Stepwise mutation of a minibinder against a cellulose binding domain-containing protein

The target is a cellulose binding domain-containing protein from Pseudomonadota, possibly represented by a single domain, with the sequence: SRGAGHNISIRVITDSEWNAGSCKHVQVTNTGSSPSTWSVTLQIKGQIQSLWSANWSQNGDTLTASGLDWNKTLAPNGVTEFGFCTAY

The starting design is an 81-residue minibinder with the sequence: SSSSEAERARRYARLGPLARISSRLAVRMFRGGLAGNPELVELFSEFSERMQSADSDEDVDALEEILERIEEVLDELERAA

Predicted starting complex, target first:
Amino acid sequence: SRGAGHNISIRVITDSEWNAGSCKHVQVTNTGSSPSTWSVTLQIKGQIQSLWSANWSQNGDTLTASGLDWNKTLAPNGVTEFGFCTAY
Amino acid sequence: SSSSEAERARRYARLGPLARISSRLAVRMFRGGLAGNPELVELFSEFSERMQSADSDEDVDALEEILERIEEVLDELERAA
């Protein structure tokens, strides 16, 4: 399941996939009417080998990610992204 | 005054594009089977650490230099393949 913070929505895009892994990025949007910080929880396949542009942890298939100082605060309709690659 | 806030906003606006470049280079590395290369591992690790604490224009310049080096290493490894 996808977990989003208050008025936070996400879109997951697969940038590349091969037999042994994949790379994806996540667009994070503040759909609210005021500035907000973001945190998300989503299900993934494989073990993260690298993740950029977020604080993160993985527990089994569950990835939790939140913004860094430079991208954590989103204006209304603001969008940021983070990405990761996994090994299957 | 708000000039300090404006300077910070400008610096943060520079970080987004760098993060996107890093993403494309990471995809290139992993898809190419180069993720075990120790120099690339070190460079991406340093980029990630510096992104977490980047504040000054010098910090942003350092990030740009790391990305240029990553691209150079990828170019070299791909030519050798």

Every structure and outcome below reflects a computed view of the interface, not a laboratory measurement.

Step 1 introduces A19D in helix 1 of the binder, where Ala19 rests against target Trp70. Set against the starting design, the variant is predicted to bind less well. No reliable bound arrangement emerges, so Asp19 cannot be assigned contacts. A plausible reason is the cost of stripping water from a charged carboxylate beside an aromatic ring. Ala19 is retained.

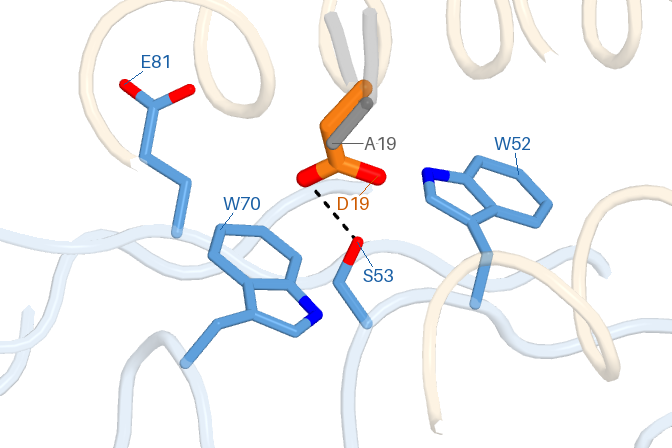
The A19D mutation, with the old side chain in gray, the new one in orange, and target Trp52, Ser53, Trp70 and Glu81 in blue. The close-ups each come from a single predicted structure, whose polar contacts are dashed; the description keeps to bonds found in a majority of the models.

Step 2 makes S23G in helix 1, removing a serine side chain that lies against target Trp52 and hydrogen bonds to it. S23G is expected to improve binding greatly. Gly23 only grazes Trp52, but binder Val27, one helical turn away, now reaches that ring. The missing side chain probably lets the helix settle more snugly around the tryptophan, a fit worth more than the hydrogen bond. S23G is carried forward.

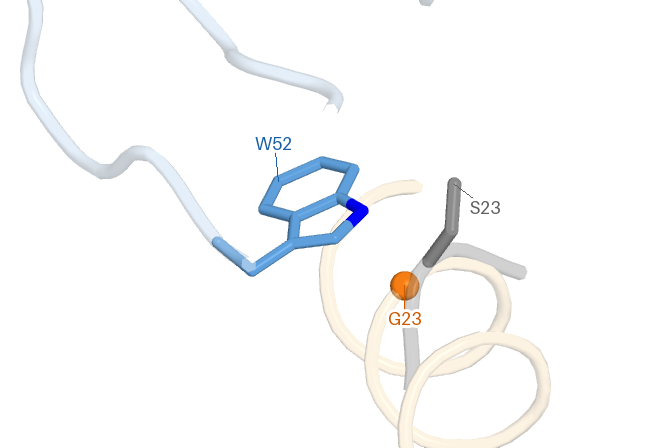
The S23G mutation beside target Trp52.

Step 3, G23L, puts a bulky hydrophobic residue where the binder's glycine just brushes target Trp52. The prediction is that G23L weakens binding. Leu23 contacts target Asp15, His25 and Trp52, and polar links appear from binder Arg20, Arg31 and Ser48 to target Glu81, Ser16 and the Leu51 backbone, respectively. However, binder Ala19 loses target Trp70, Val27 loses Trp52, and Phe30 loses Ser50. The leucine seems to act as a wedge, creating contacts at the expense of better ones. Gly23 stays.

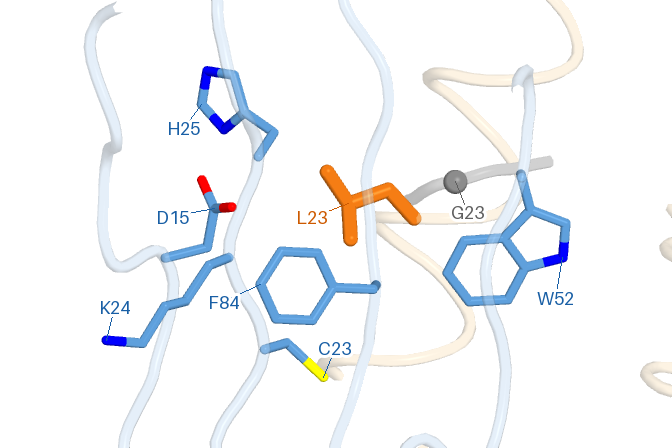
The G23L mutation among target residues including Asp15, His25 and Trp52.

Step 4 tests R8K+V27L in helix 1. Binder Arg8 makes glancing contact with target Asp69 and Thr73, while Val27 sits against target Cys23 and Trp52. Predicted affinity after the pair stands far below that of the best design so far. Lys8 has no persistent contact, and Leu27 keeps Cys23 but loses Trp52. Leucine may fit this space less well than the shorter valine, although the effects of the two mutations cannot be separated. Neither is kept.

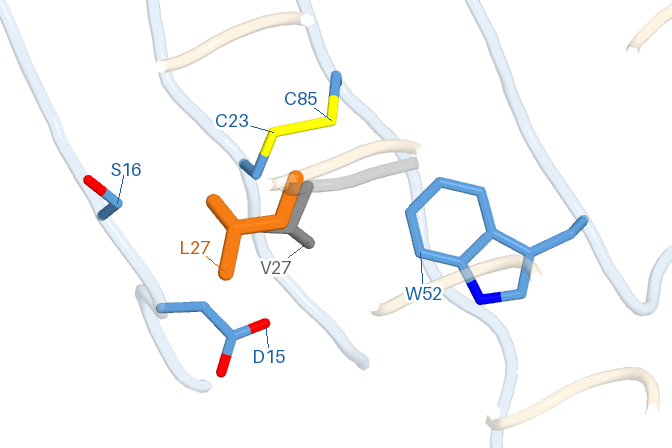
The V27L mutation with target Asp15, Ser16, Cys23, Trp52 and Cys85.

Step 5, Y12I+R31K, alters two widely spaced positions of helix 1. Binder Tyr12 lies against target Trp70 and Asn71, and Arg31 lightly touches target Ser16 and Trp18. Computationally, the variant binds unfavorably compared with the best design so far. Lys31 settles against Trp18, but Ile12 only skims Trp70, and binder Val27 loses target Trp52. Reduced packing on Trp70 and Trp52 may outweigh the gain at Trp18, though either mutation could be responsible. Both are dropped.

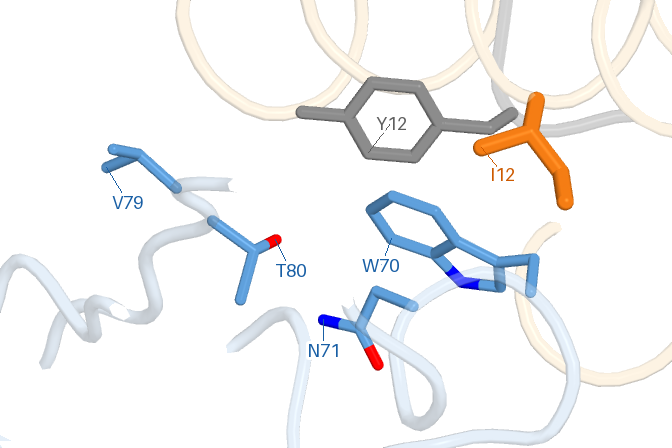
The Y12I mutation with target Trp70, Asn71, Val79 and Thr80.

Step 6, A19Y, exchanges the binder's small alanine against target Trp70 for a large aromatic residue. Against the best design so far, A19Y likely loses on predicted binding by a wide margin. The binder can no longer be placed on the target with confidence. Aromatic rings often pair well with tryptophan, but this site appears to lack the room for one. Ala19 remains.

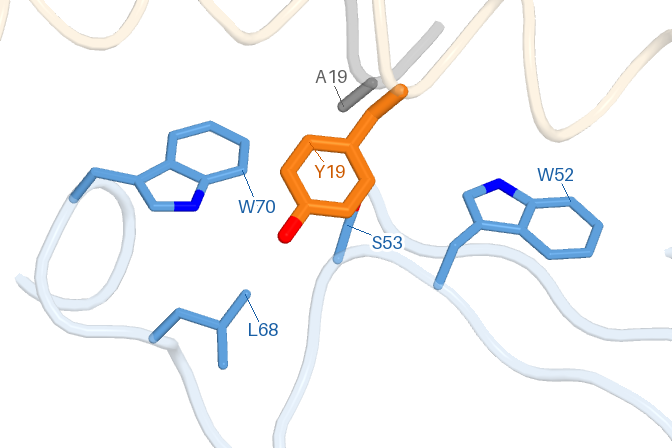
The A19Y mutation with target Trp52, Ser53, Leu68 and Trp70.

Step 7, A19H, replaces the same alanine on target Trp70 with a ring smaller and more polar than tyrosine's. Compared with the best design so far, the variant's modelled binding is far inferior. His19 contacts target Trp52, Ser53, Glu81 and Phe82 and hydrogen bonds to Ser53. Binder Arg31 also gains a hydrogen bond to target Ser16, and binder Gln52 meets target Leu68. Yet position 19 no longer rests on Trp70, and binder Val27 leaves Trp52. Taken with aspartate and tyrosine, this suggests that side chains larger and more polar than alanine disturb the seating of the helix. A19H is discarded.

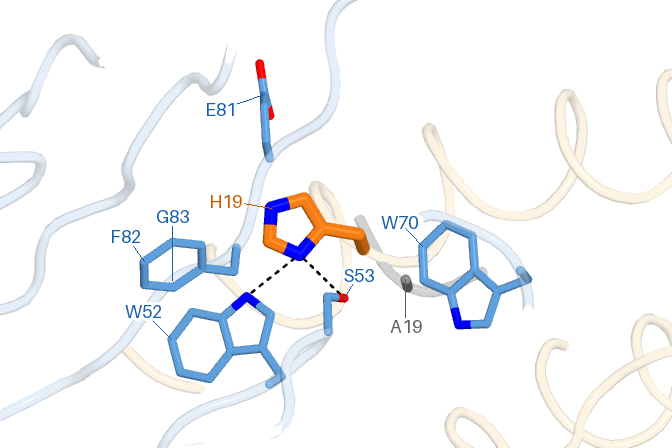
The A19H mutation among target residues including Trp52, Ser53, Trp70, Glu81 and Phe82.

Step 8 makes A26Q in helix 1, where binder Ala26 touches target Trp52. A26Q is expected to improve binding by a large margin. Gln26 preserves the packing on Trp52 and adds a hydrogen bond to target Ser50. Glutamine probably suits the site because its methylene groups can lie along the ring while its amide reaches the serine. Unlike the hydrogen bonds of step 7, this one displaces no existing contact. A26Q joins S23G in the best design so far.

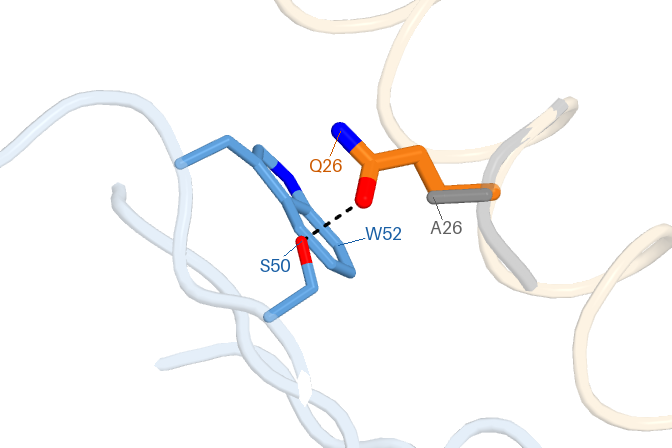
The A26Q mutation with target Ser50 and Trp52.

Step 9, V41I, adds one carbon to a residue in helix 2 of the binder that has no lasting contact with the target. The prediction is that V41I leaves binding essentially unchanged. Ile41 does not engage the target either, which fits a conservative change away from the interface. Val41 is kept.

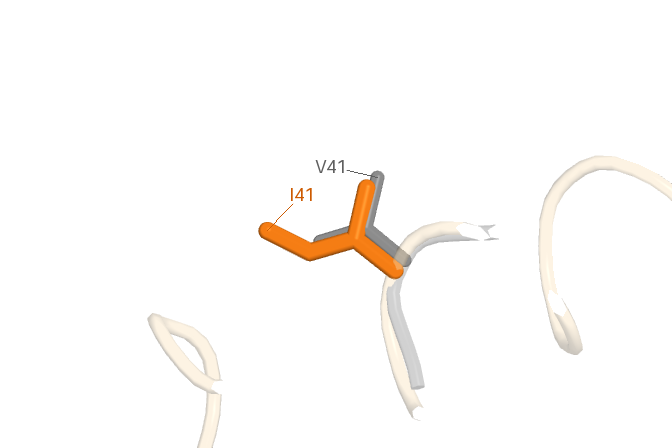
The V41I mutation, with no target residue near enough to be drawn.

Step 10, G23S, restores the original serine where binder Gly23 grazes target Trp52, now with Gln26 present. Computed affinity after G23S stands far below that of the best design so far. Ser23 regains its packing and hydrogen bond with Trp52, and binder Val27 loses the ring. This mirrors step 2 and supports the inference that even a small side chain here obstructs a more valuable fit. Gly23 is retained.

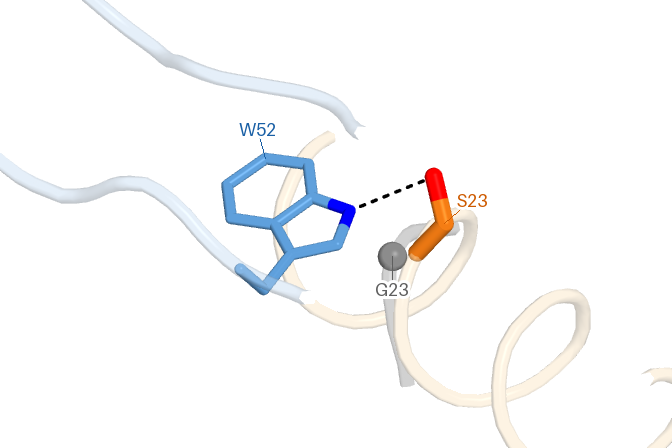
The G23S mutation beside target Trp52.

Step 11 tests Q26M+F30M in helix 1. Binder Gln26 hydrogen bonds to target Ser50 and lies on Trp52, while binder Phe30 covers a patch formed by target Trp18, Cys23, Gln49, Ser50 and Cys85. Computationally, the variant binds much less favorably than the best design so far. Met26 touches Ser50 and Trp52 without the hydrogen bond, and Met30 keeps the patch apart from Ser50. Losing the amide, trading a rigid ring for a flexible chain, or both could account for the drop. The pair is not adopted.

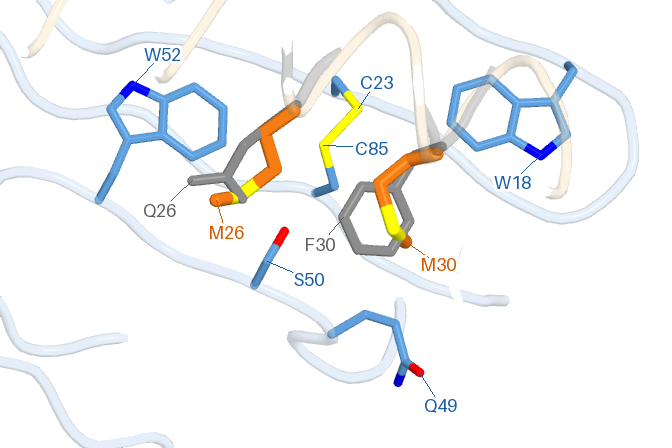
The Q26M+F30M mutations with target Trp18, Cys23, Gln49, Ser50, Trp52 and Cys85.

Step 12, R20H+G23V, changes binder Arg20, which lies against target Glu81, and binder Gly23, which skims target Trp52. Against the best design so far, the pair likely loses heavily on modelled binding. No dependable complex is obtained. A branched valine probably crowds Trp52, in keeping with the preference for glycine over serine and leucine, but removing the arginine beside an acidic residue may also contribute. Neither mutation is kept.

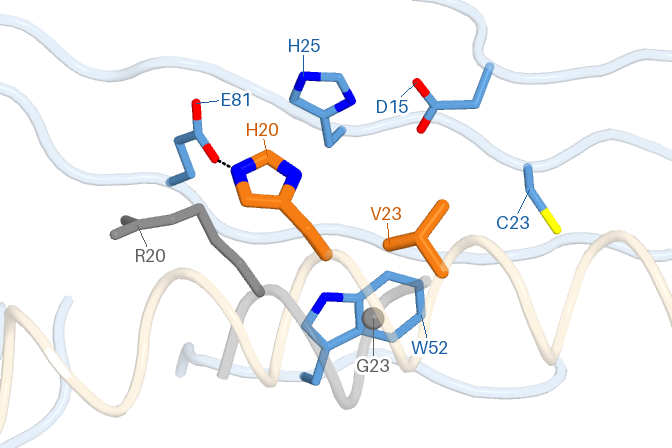
The R20H+G23V mutations with target Asp15, Cys23, His25, Trp52 and Glu81.

Step 13 makes Y12Q+Q52W. Binder Tyr12 rests on target Trp70, whereas binder Gln52, in helix 2, has no stable contact at this stage. Set against the best design so far, the variant is about equal in predicted binding. Gln12 still lies against Trp70, and the binder's new tryptophan finds no consistent partner. Binder Arg11 gains a salt bridge to target Asp69 and packing on Trp70. Position 12 thus seems able to do without an aromatic ring in this setting, perhaps because Arg11 compensates. The mutations are not carried forward.

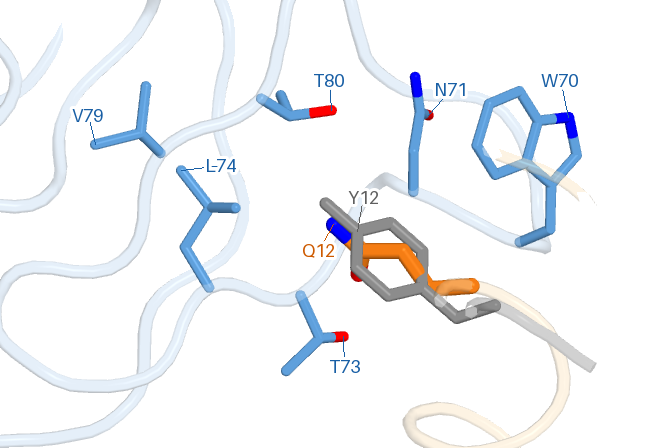
The Y12Q mutation among target residues including Trp70, Asn71 and Thr73.

Step 14, Y12L+M51W, changes two binder residues that both contact target Trp70, Tyr12 from helix 1 and Met51 from helix 2. The pair is expected to weaken binding sharply. Both new residues touch Trp70, and Trp51 also reaches target Leu68, but binder Ala19 and Arg20 lose target Trp70 and Glu81, respectively. The bulky indole may push the middle of helix 1 away from the target, though a contribution from Leu12 cannot be excluded. Tyr12 and Met51 stay.

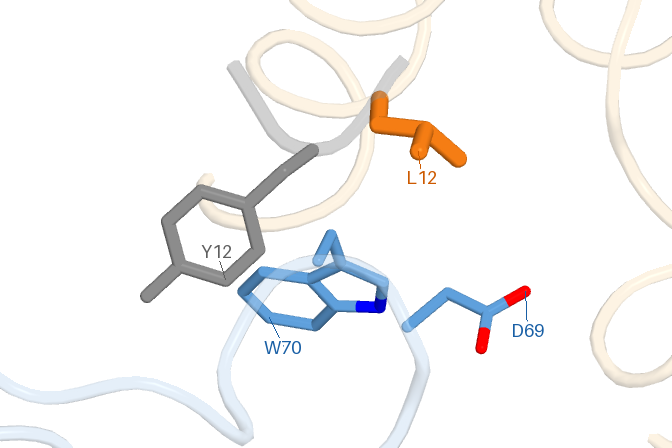
The Y12L mutation with target Asp69 and Trp70, the old binder superimposed on the new pose.

Step 15, Q26F+F30L, replaces the binder glutamine that spans target Ser50 and Trp52 and the phenylalanine that covers the patch around target Trp18 and Cys85. The prediction is that the pair weakens binding severely. The bound position is too uncertain for contacts to be read. Phe26 cannot make the side-chain hydrogen bond, and Leu30 offers less surface than a phenyl ring. Either may matter, since the two positions again change together. Both mutations are dropped.

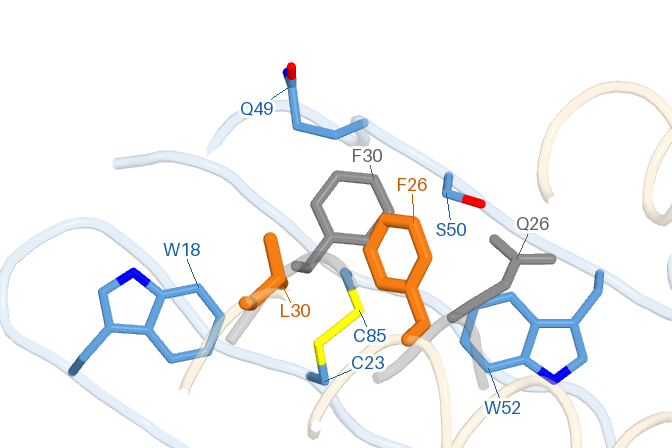
The Q26F+F30L mutations with target Trp18, Cys23, Gln49, Ser50, Trp52 and Cys85.

Step 16 introduces P17V+S22N in helix 1, where neither binder Pro17 nor Ser22 has a sustained contact with the target. Predicted affinity after the pair stands above that of the best design so far. Val17 remains off the interface, and Asn22 only brushes target Trp52, so the contacts do little to explain the gain. Replacing proline restores a backbone amide hydrogen and might regularize the helix, but neither mutation is tested alone. Both are carried forward.

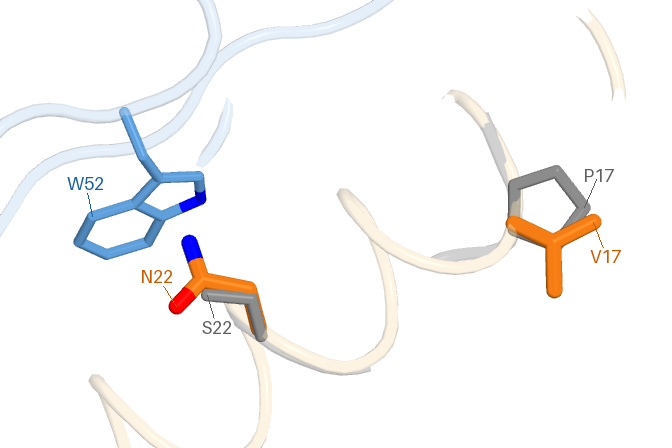
The P17V+S22N mutations with target Trp52.

Step 17 makes L15H in helix 1, where binder Leu15 lies against target Trp70. Computationally, the variant binds far less favorably than the best design so far. His15 still contacts Trp70, so no lost partner accounts for the result. The likely difference is chemical, since a polar imidazole costs more to bury against the indole than a leucine does. Leu15 is retained.

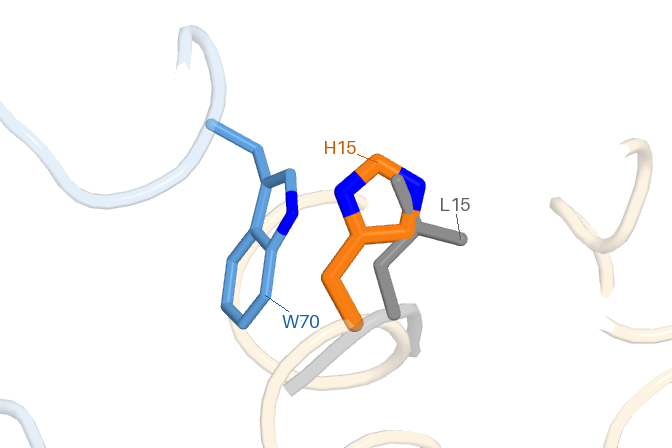
The L15H mutation beside target Trp70.

The best design overall is that of step 16, which carries P17V+S22N+S23G+A26Q. Its interface is modelled with confidence, and it is predicted to bind far better than the starting design. Its sequence is: SSSSEAERARRYARLGVLARINGRLQVRMFRGGLAGNPELVELFSEFSERMQSADSDEDVDALEEILERIEEVLDELERAA

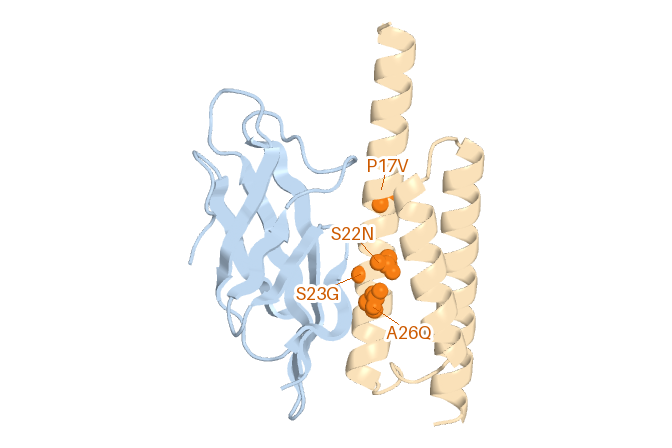
The whole final complex, with the target in pale blue, the binder in pale orange, and the side chains that differ from the start as orange spheres.

The predictions favor a binder that lays one helix closely across target Trp52 and Trp70. Around Trp52, they favor glycine at binder position 23, a compact valine at 27, and a glutamine at 26 that both covers the ring and hydrogen bonds to target Ser50. Around Trp70, they favor a small alanine at binder position 19 and a nonpolar leucine at 15, supported by Tyr12 and by Met51 from helix 2. Binder Phe30 covers target Trp18, Gln49, Ser50 and Cys85, while binder Arg20 meets target Glu81 and Arg31 meets target Ser16 and Trp18. The evidence is firmest for positions 15, 19, 23 and 26, which are each varied alone. The preferences at the other interface positions rest on paired mutations, as does the benefit of Val17 with Asn22.

The predictions disfavor a side chain at binder position 23, larger or charged residues at 19, histidine at 15, and the joint replacement of Gln26 and Phe30. More broadly, they disfavor hydrogen bonds or bulk gained at the expense of packing on target Trp52 and Trp70, and they favor additions that leave this packing intact.